The binder covered a surface made mostly of loops, with a few helix and strand residues, on a non-heme iron oxygenase ferredoxin subunit from Gammaproteobacteria.

Target sequence: MALGPRDPYHRRHPEPRSGPVNDPDFHPVATRDEVRPGVPLRIRLAGRRLLLVRTPDDRLHAVDEFCSHEEATLANGAVKDGCIACPLHGSRFDLATGRPLEAPATEPLRVYPVKVEGNQVLVCPEPIDA

The starting design was a 66-residue minibinder with three helices: MNLRELLRELVEEGIDSDEEIRERAYEYVEEMQGDDLDPEGREEQVENIREALREMYRRYLRRRRQ

Here is the predicted structure of the unmutated complex.
């Protein structure tokens, strides 16, 4: 029996962690190759819906999926100049800080720590304080 | 340009086929990110935008009908 519409969120099978458990706050969410530069990747982590974004200069960011204004998904947002643009109203958010650059957006996106170990991208589900 | 404006254009022109919506999505992605995407990334973003426009269009028609 074929499944219905696919879950839009990237999912990986649980795998043994590549390192020790002494850093329990970071979880593998993707390999580097699965995050195409300029194309946001939807992930779920710890009950949160996030985007993993790789900029053309090869930096990785994790941010809230939804724009604070109108709850539009940013998964379709243009990634350019270190920012992601809300596709509905065009406000851009700085990917490193979450701060909006233009009205009408007024609330920042939450930003989550990201690190790379080998080919693994890991994210901490506790946001950086804004 | 944003997708709300693009949706308005689609509605005004009576465009409702997936093929025509995809063509407009292609133009949008080229305008917004063209030089920063490789060919596979461009195709993926175009499909993402087409799906977003289809969803927005469905919501628009539903609200007009109440």

All structures and mutational effects were computed, and none was measured by experiment.

At the outset, the binder's N-terminal end lay against target P87 and L88, with a salt bridge to target E70. Helix 2 and the loop after it met target G38, P56, A78, V79 and K80, while helix 3 reached target R36, V39 and N76.

## Round 1: L3W/R4Q/D38A

Binder L3 rested on target P87 and shared a backbone hydrogen bond with it, R4 paired with target E70 and touched L88, and D38 grazed target R36. By the model's reckoning, L3W/R4Q/D38A made a far weaker binder than the starting design, which remained the parent sequence. W3 reached target N76, Q4 reached target H89, and A38 bonded to the backbone of target P37. These gains apparently could not offset losses that included the P87 hydrogen bond and E70 salt bridge.

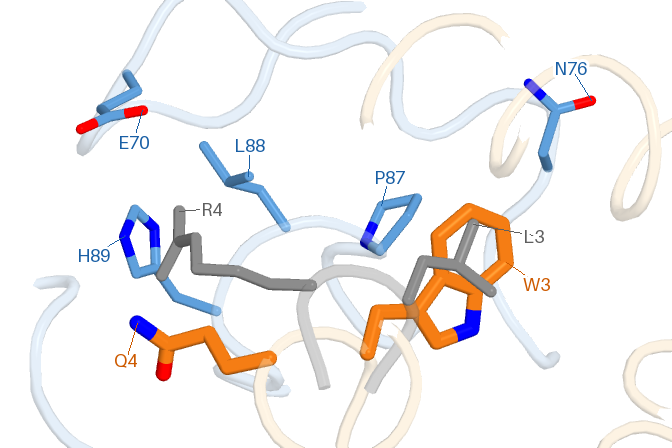
R4Q and L3W near target E70, N76, P87, L88 and H89, with old side chains gray, new ones orange and target residues blue. In every panel, a dashed line is a polar contact in that particular model; a bond that most other predictions lack is treated as absent in the text.

## Round 2: G41D

G41D put an acid on helix 3 where glycine had only skimmed target R36 and V39. Predicted recognition of the target deteriorated sharply. D41 formed a salt bridge with target R36, but binder E44 lost its own, so the new pairing seemed merely to replace an old one.

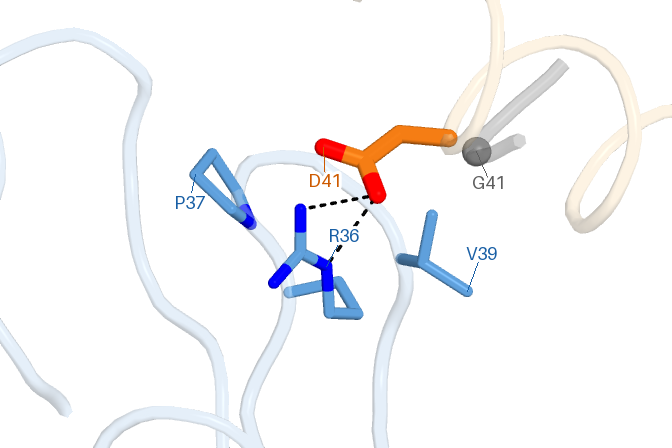
G41D beside target R36, P37 and V39.

## Round 3: Q33D

Q33D replaced a helix 2 glutamine that lay on target A78 and hydrogen-bonded to the backbone of target G38 and V79. The variant's modelled grip was far looser than before, and no reliable pose emerged. Aspartate is shorter and lacks glutamine's hydrogen-bond donor, so it probably could not satisfy the same backbone groups.

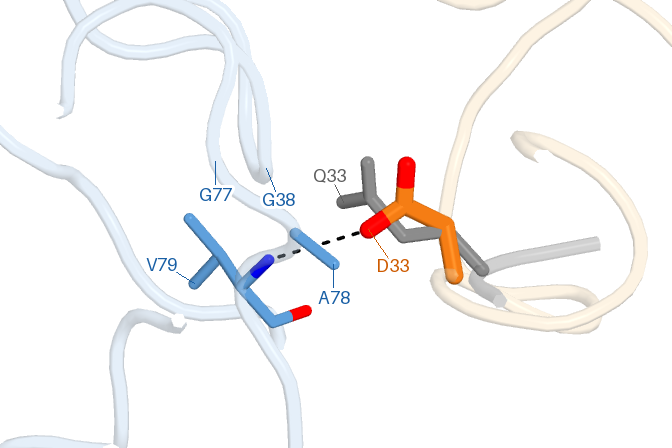
Q33D with target G38, G77, A78 and V79.

## Round 4: Q45M

Q45M changed a helix 3 residue that leaned on target V39. It counted as a predicted upgrade to binding, and the variant became the parent sequence. M45 kept that contact and added target N76, suggesting that a flexible, nonpolar chain fitted this patch better than an amide.

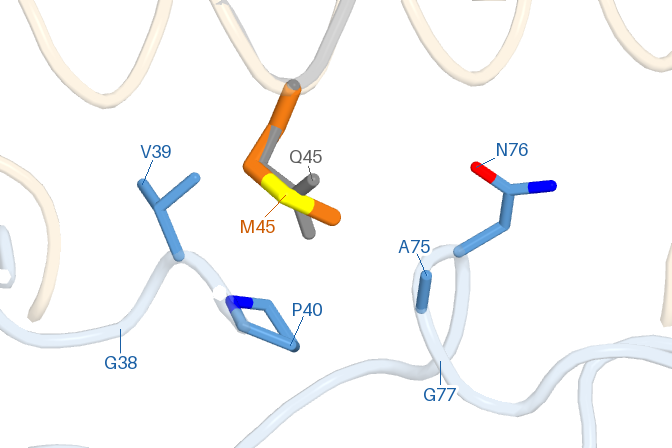
Q45M among target V39, P40, N76 and their neighbours.

## Round 5: L3E

L3E placed a charge where leucine had covered target P87 and bonded to its backbone. With it in place, computed binding fell steeply. E3 preserved those interactions, though binder M56 came away from target L88. A likely cost was the partial burial of a carboxylate against a nonpolar proline ring.

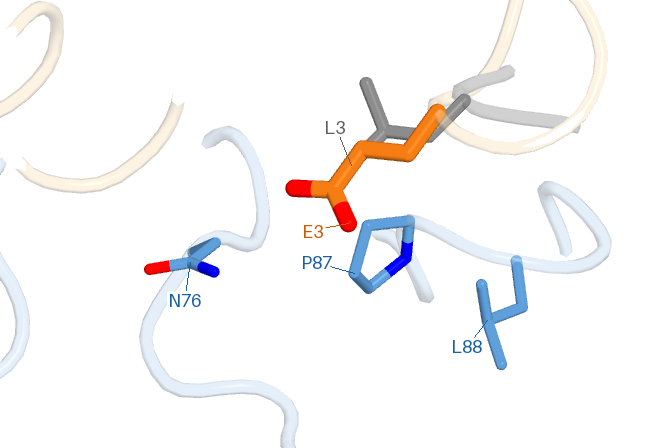
L3E near target N76, P87 and L88.

## Round 6: N2D/L3A/G41L

In the parent sequence, N2 touched target L88 and H89 and bonded to the L88 backbone, L3 sat on target P87, and G41 skimmed target R36 and V39. What N2D/L3A/G41L did to predicted binding was weaken it severely. The binder could not be placed with confidence. Lost packing at position 3 and crowding at 41 were both plausible, but the mutations' effects could not be separated.

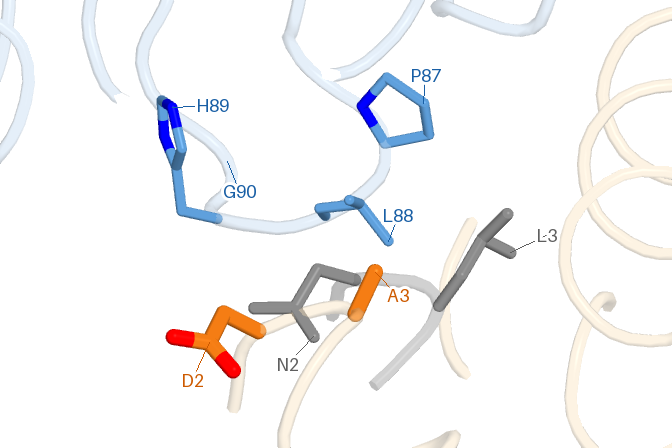
N2D and L3A with target P87, L88, H89 and G90.

## Round 7: R59E

R59E reversed the charge of a helix 3 residue that had no lasting contact with the target. The model judged the variant about as good a binder as the parent sequence, which was retained. E59 also stayed clear of the target, presumably why its charge mattered little.

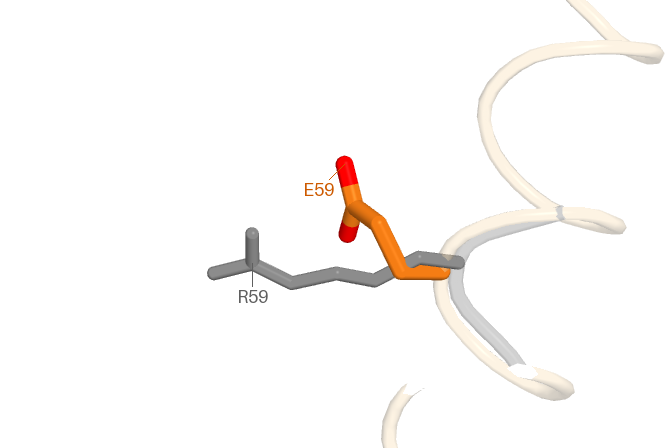
R59E, with no target residue near enough to draw.

## Round 8: D36N

D36N neutralized a binder loop residue that touched target P56 and formed a salt bridge with target K80. Once it was made, modelled recognition deteriorated. N36 only brushed target P37, V79 and K80, and binder Q33 lost its bond to target V79. The charge pair may have steadied this whole stretch of the binder.

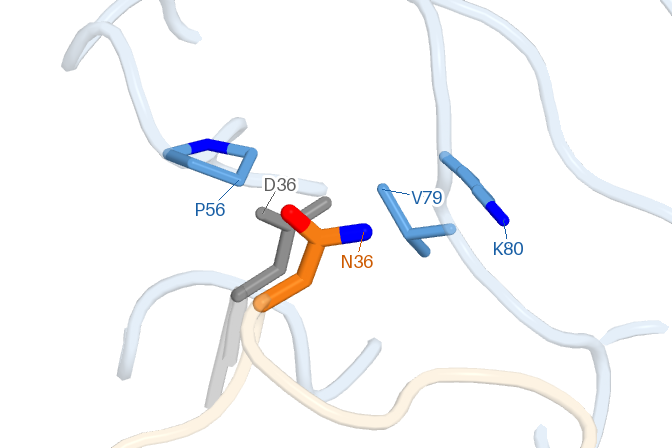
D36N beside target P56, V79 and K80.

## Round 9: L3P/Q33Y/D36Q

Before L3P/Q33Y/D36Q, L3 was bonded to target P87, Q33 to target G38 and V79, and D36 was paired with target K80. The variant's predicted grip was looser than that of the parent sequence. The binder shifted, with P3 resting on target P87 and L88, Y33 bonding to the backbone of target N76, and Q36 scarcely reaching target V79. The new arrangement seemed not to repay the loss of the original hydrogen bonds and salt bridge.

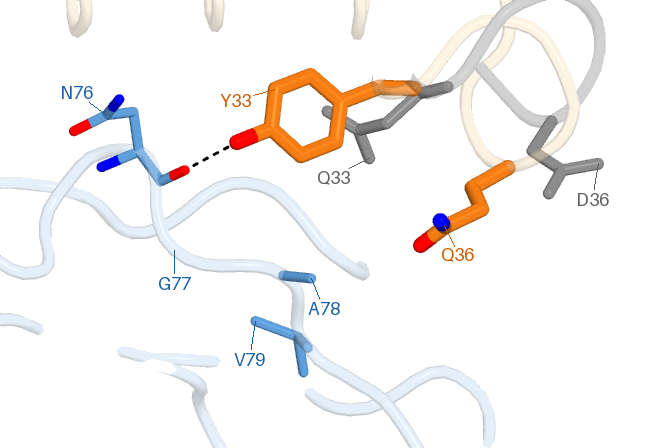
Q33Y and D36Q near target N76, G77, A78 and V79, with the old binder laid onto the new pose.

## Round 10: E9R/D16S/N48R

Binder E9 and D16 made no persistent contact with the target, and N48, on helix 3, only grazed target V39 and N76. E9R/D16S/N48R amounted to an upgrade in computed binding, and all three mutations joined Q45M in the parent sequence. R48 hydrogen-bonded to the backbone of target P40 and A75, while binder M45 gained packing against target P40, and D36 against target K80. Arginine's long reach and multiple donors suit backbone carbonyls. Since R9 and S16 stayed off the target, R48 offered a plausible explanation, but it was never tested alone.

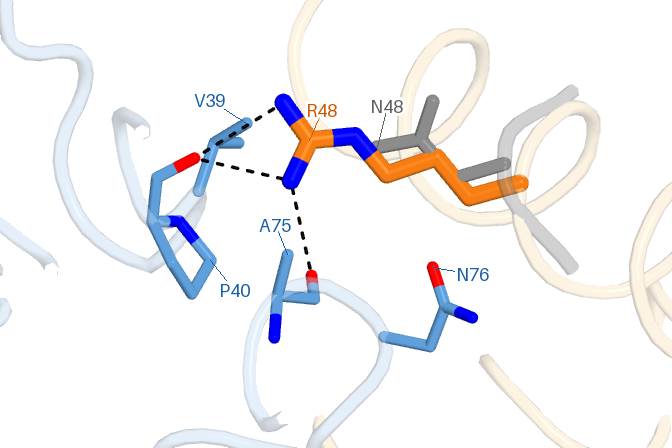
N48R with target V39, P40, A75 and N76.

## Round 11: L37A/E40A/R48K

Binder L37 covered target G38, E40 paired with target R36, and R48 held the backbone of target P40 and A75. With L37A/E40A/R48K in place, expected binding fell drastically, and no dependable pose was found. The alanines may have removed useful contact, and lysine may not have matched arginine's hydrogen bonding, but their shares were unknown.

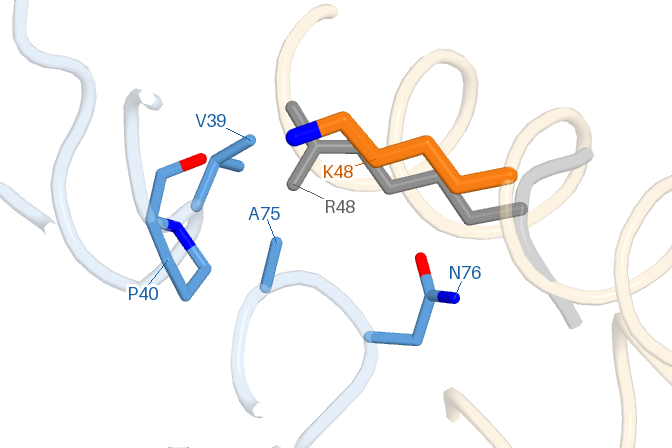
R48K with target V39, P40, A75 and N76.

## Round 12: E40D

E40D shortened the helix 3 acid that formed a salt bridge with target R36. Its effect was to leave predicted binding about as it was, and it was not kept. D40 hardly reached the arginine, so that bridge appeared dispensable, perhaps because binder D38 also paired with target R36 in the parent sequence.

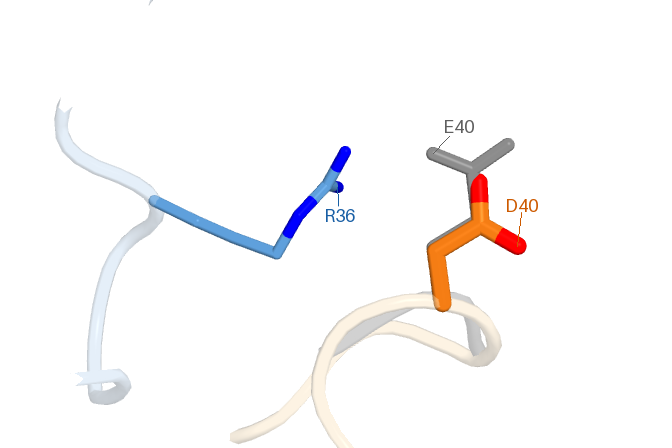
E40D beside target R36.

## Round 13: R4E/D36N/D38N

R4E/D36N/D38N altered the binder's salt-bridge partners for target E70, K80 and R36, respectively. By the model's estimate, the variant was a far weaker binder than the parent sequence. E4 lost steady contact, N36 and N38 bonded instead to the target backbone at A78 and A75, and binder Q33 let go of target V79. Losing these complementary charges together probably unsettled the fit, and E4 may also have been repelled by target E70.

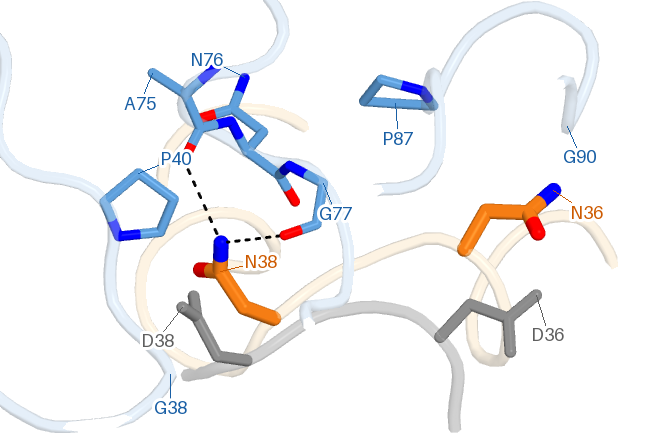
D36N and D38N near target G38, P40, A75, N76 and G77, with the old binder laid onto the new pose.

## Round 14: R4M/Q33N/E40I

Binder R4 and E40 were paired with target E70 and R36, and Q33 was bonded to target G38 and V79. When R4M/Q33N/E40I was made, predicted recognition continued essentially unaltered, and the parent sequence stood. Those polar interactions disappeared, yet M4, N33 and I40 still lay against target L88, A78 and R36, respectively. Nonpolar packing may have compensated, though the contacts did not fully explain the tolerance.

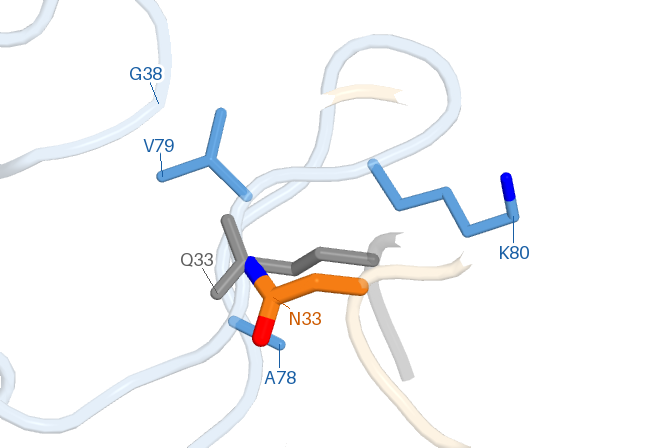
Q33N with target G38, A78, V79 and K80.

## Round 15: Q33F

Q33F substituted an aromatic ring for the amide bonded to target G38 and V79. The computed grip on the target was looser than before. F33 settled against target G77 and A78 without hydrogen bonding, while binder M32 left target A78 and binder D36 lost target K80. The ring's bulk probably disturbed its neighbours.

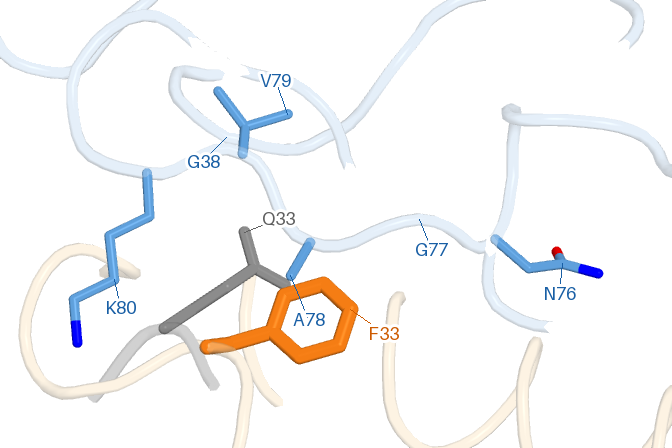
Q33F among target G38, G77, A78, V79 and K80.

## Round 16: E40S

E40S removed the charge with which position 40 had engaged target R36. It came out as a roughly neutral mutation for modelled binding and was not carried forward. S40 hydrogen-bonded to the same arginine, again suggesting that a salt bridge here was optional.

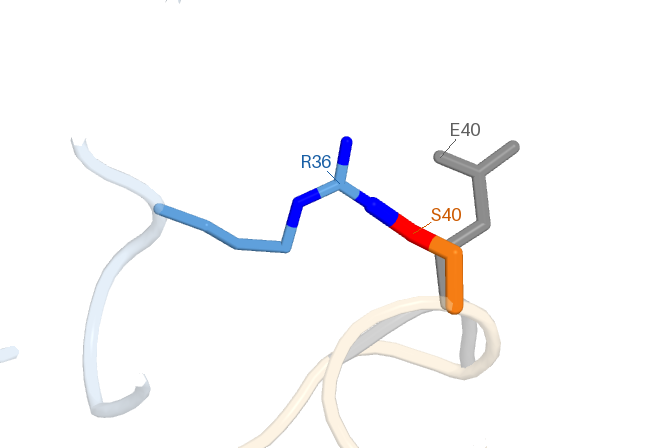
E40S beside target R36.

## Round 17: Y28M

Y28M replaced a helix 2 tyrosine in glancing contact with target P87. With methionine in place, predicted binding stayed about level, and the parent sequence was unchanged. M28 touched the proline just as lightly, so the position seemed peripheral, although binder D36 lost its packing against target K80.

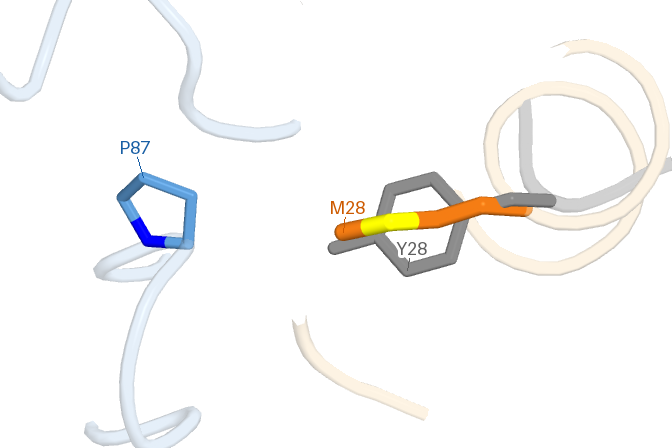
Y28M near target P87.

## Round 18: G41K

G41K introduced a long, positive side chain where glycine had sat close to target R36 and V39. It weakened expected binding greatly, leaving no trustworthy pose. Repulsion from target R36 was possible, but aspartate had also fared badly here, so a lack of room fitted the results better than charge alone.

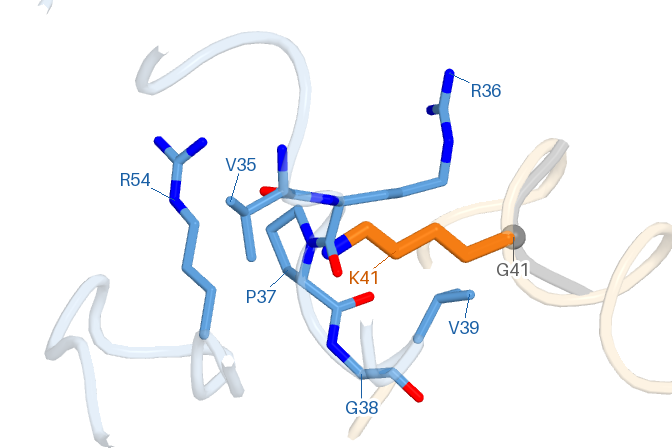
G41K near target R36, P37, G38, V39 and R54, with the variant laid onto the earlier design's pose.

## Round 19: Y28F/E40D/M45F

Binder Y28 grazed target P87, E40 paired with target R36, and M45 nestled among target V39, P40 and N76. The model rated Y28F/E40D/M45F a far weaker binder than the parent sequence. F28 made no steady contact, and D40 largely ceded target R36 to binder E44. F45 lay on target N76 and G77, having left V39 and P40. Because E40D alone had been neutral and position 28 had tolerated methionine, a poor fit of the rigid ring at 45 was the likeliest cause, though it was not isolated.

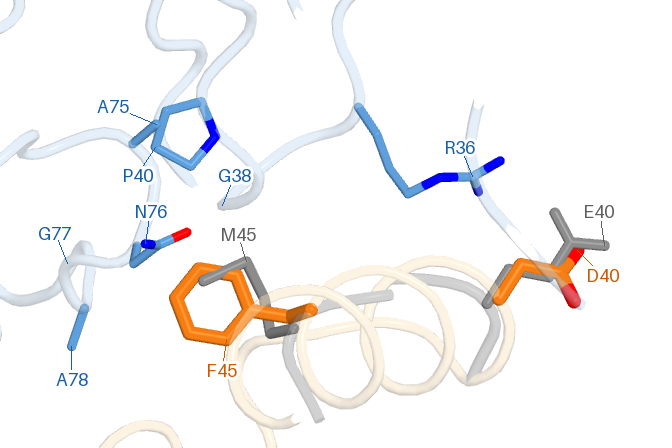
M45F and E40D with target R36, P40, N76, G77 and nearby residues.

## The final design and what the target wanted

The best design was the parent sequence from round 10, carrying E9R/D16S/Q45M/N48R: MNLRELLRRLVEEGISSDEEIRERAYEYVEEMQGDDLDPEGREEMVERIREALREMYRRYLRRRRQ

It was predicted to bind far better than the starting design, and its interface was modelled with confidence.

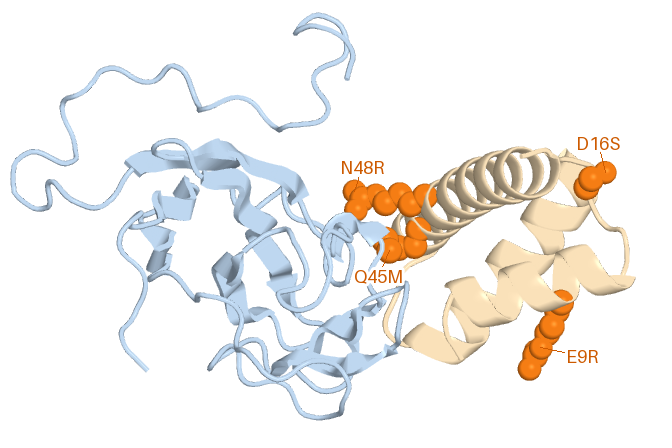
The whole final complex, with the target pale blue, the binder pale orange and the side chains that differ from the start as orange spheres.

On helix 3, the predictions favored a flexible, nonpolar methionine at binder position 45, against target V39, P40 and N76. They also favored the set of mutations that put arginine at 48, within reach of the backbone of target P40 and A75. Position 41 did best as glycine.

Elsewhere on the binder, they favored leucine at 3 over target P87, aspartate at 36 opposite target K80, and glutamine at 33 against the backbone of target G38 and V79. Arginine at 4 suited target E70 and L88. Methionine at 4 and asparagine at 33 were tolerated within one combination, which pointed to a long side chain at 4 and a neutral amide at 33 as the underlying preferences. Positions 28, 40 and 59 accepted the single substitutions tried.

The changes to avoid, according to the predictions, were an acid at 3, an acid or aromatic ring at 33, loss of the charge at 36, and added bulk at 41. On the less direct evidence of combined mutations, they also included a ring at 45, trimming positions 37, 40 and 48 together, and removing the charged partners of target E70, K80 and R36 at once.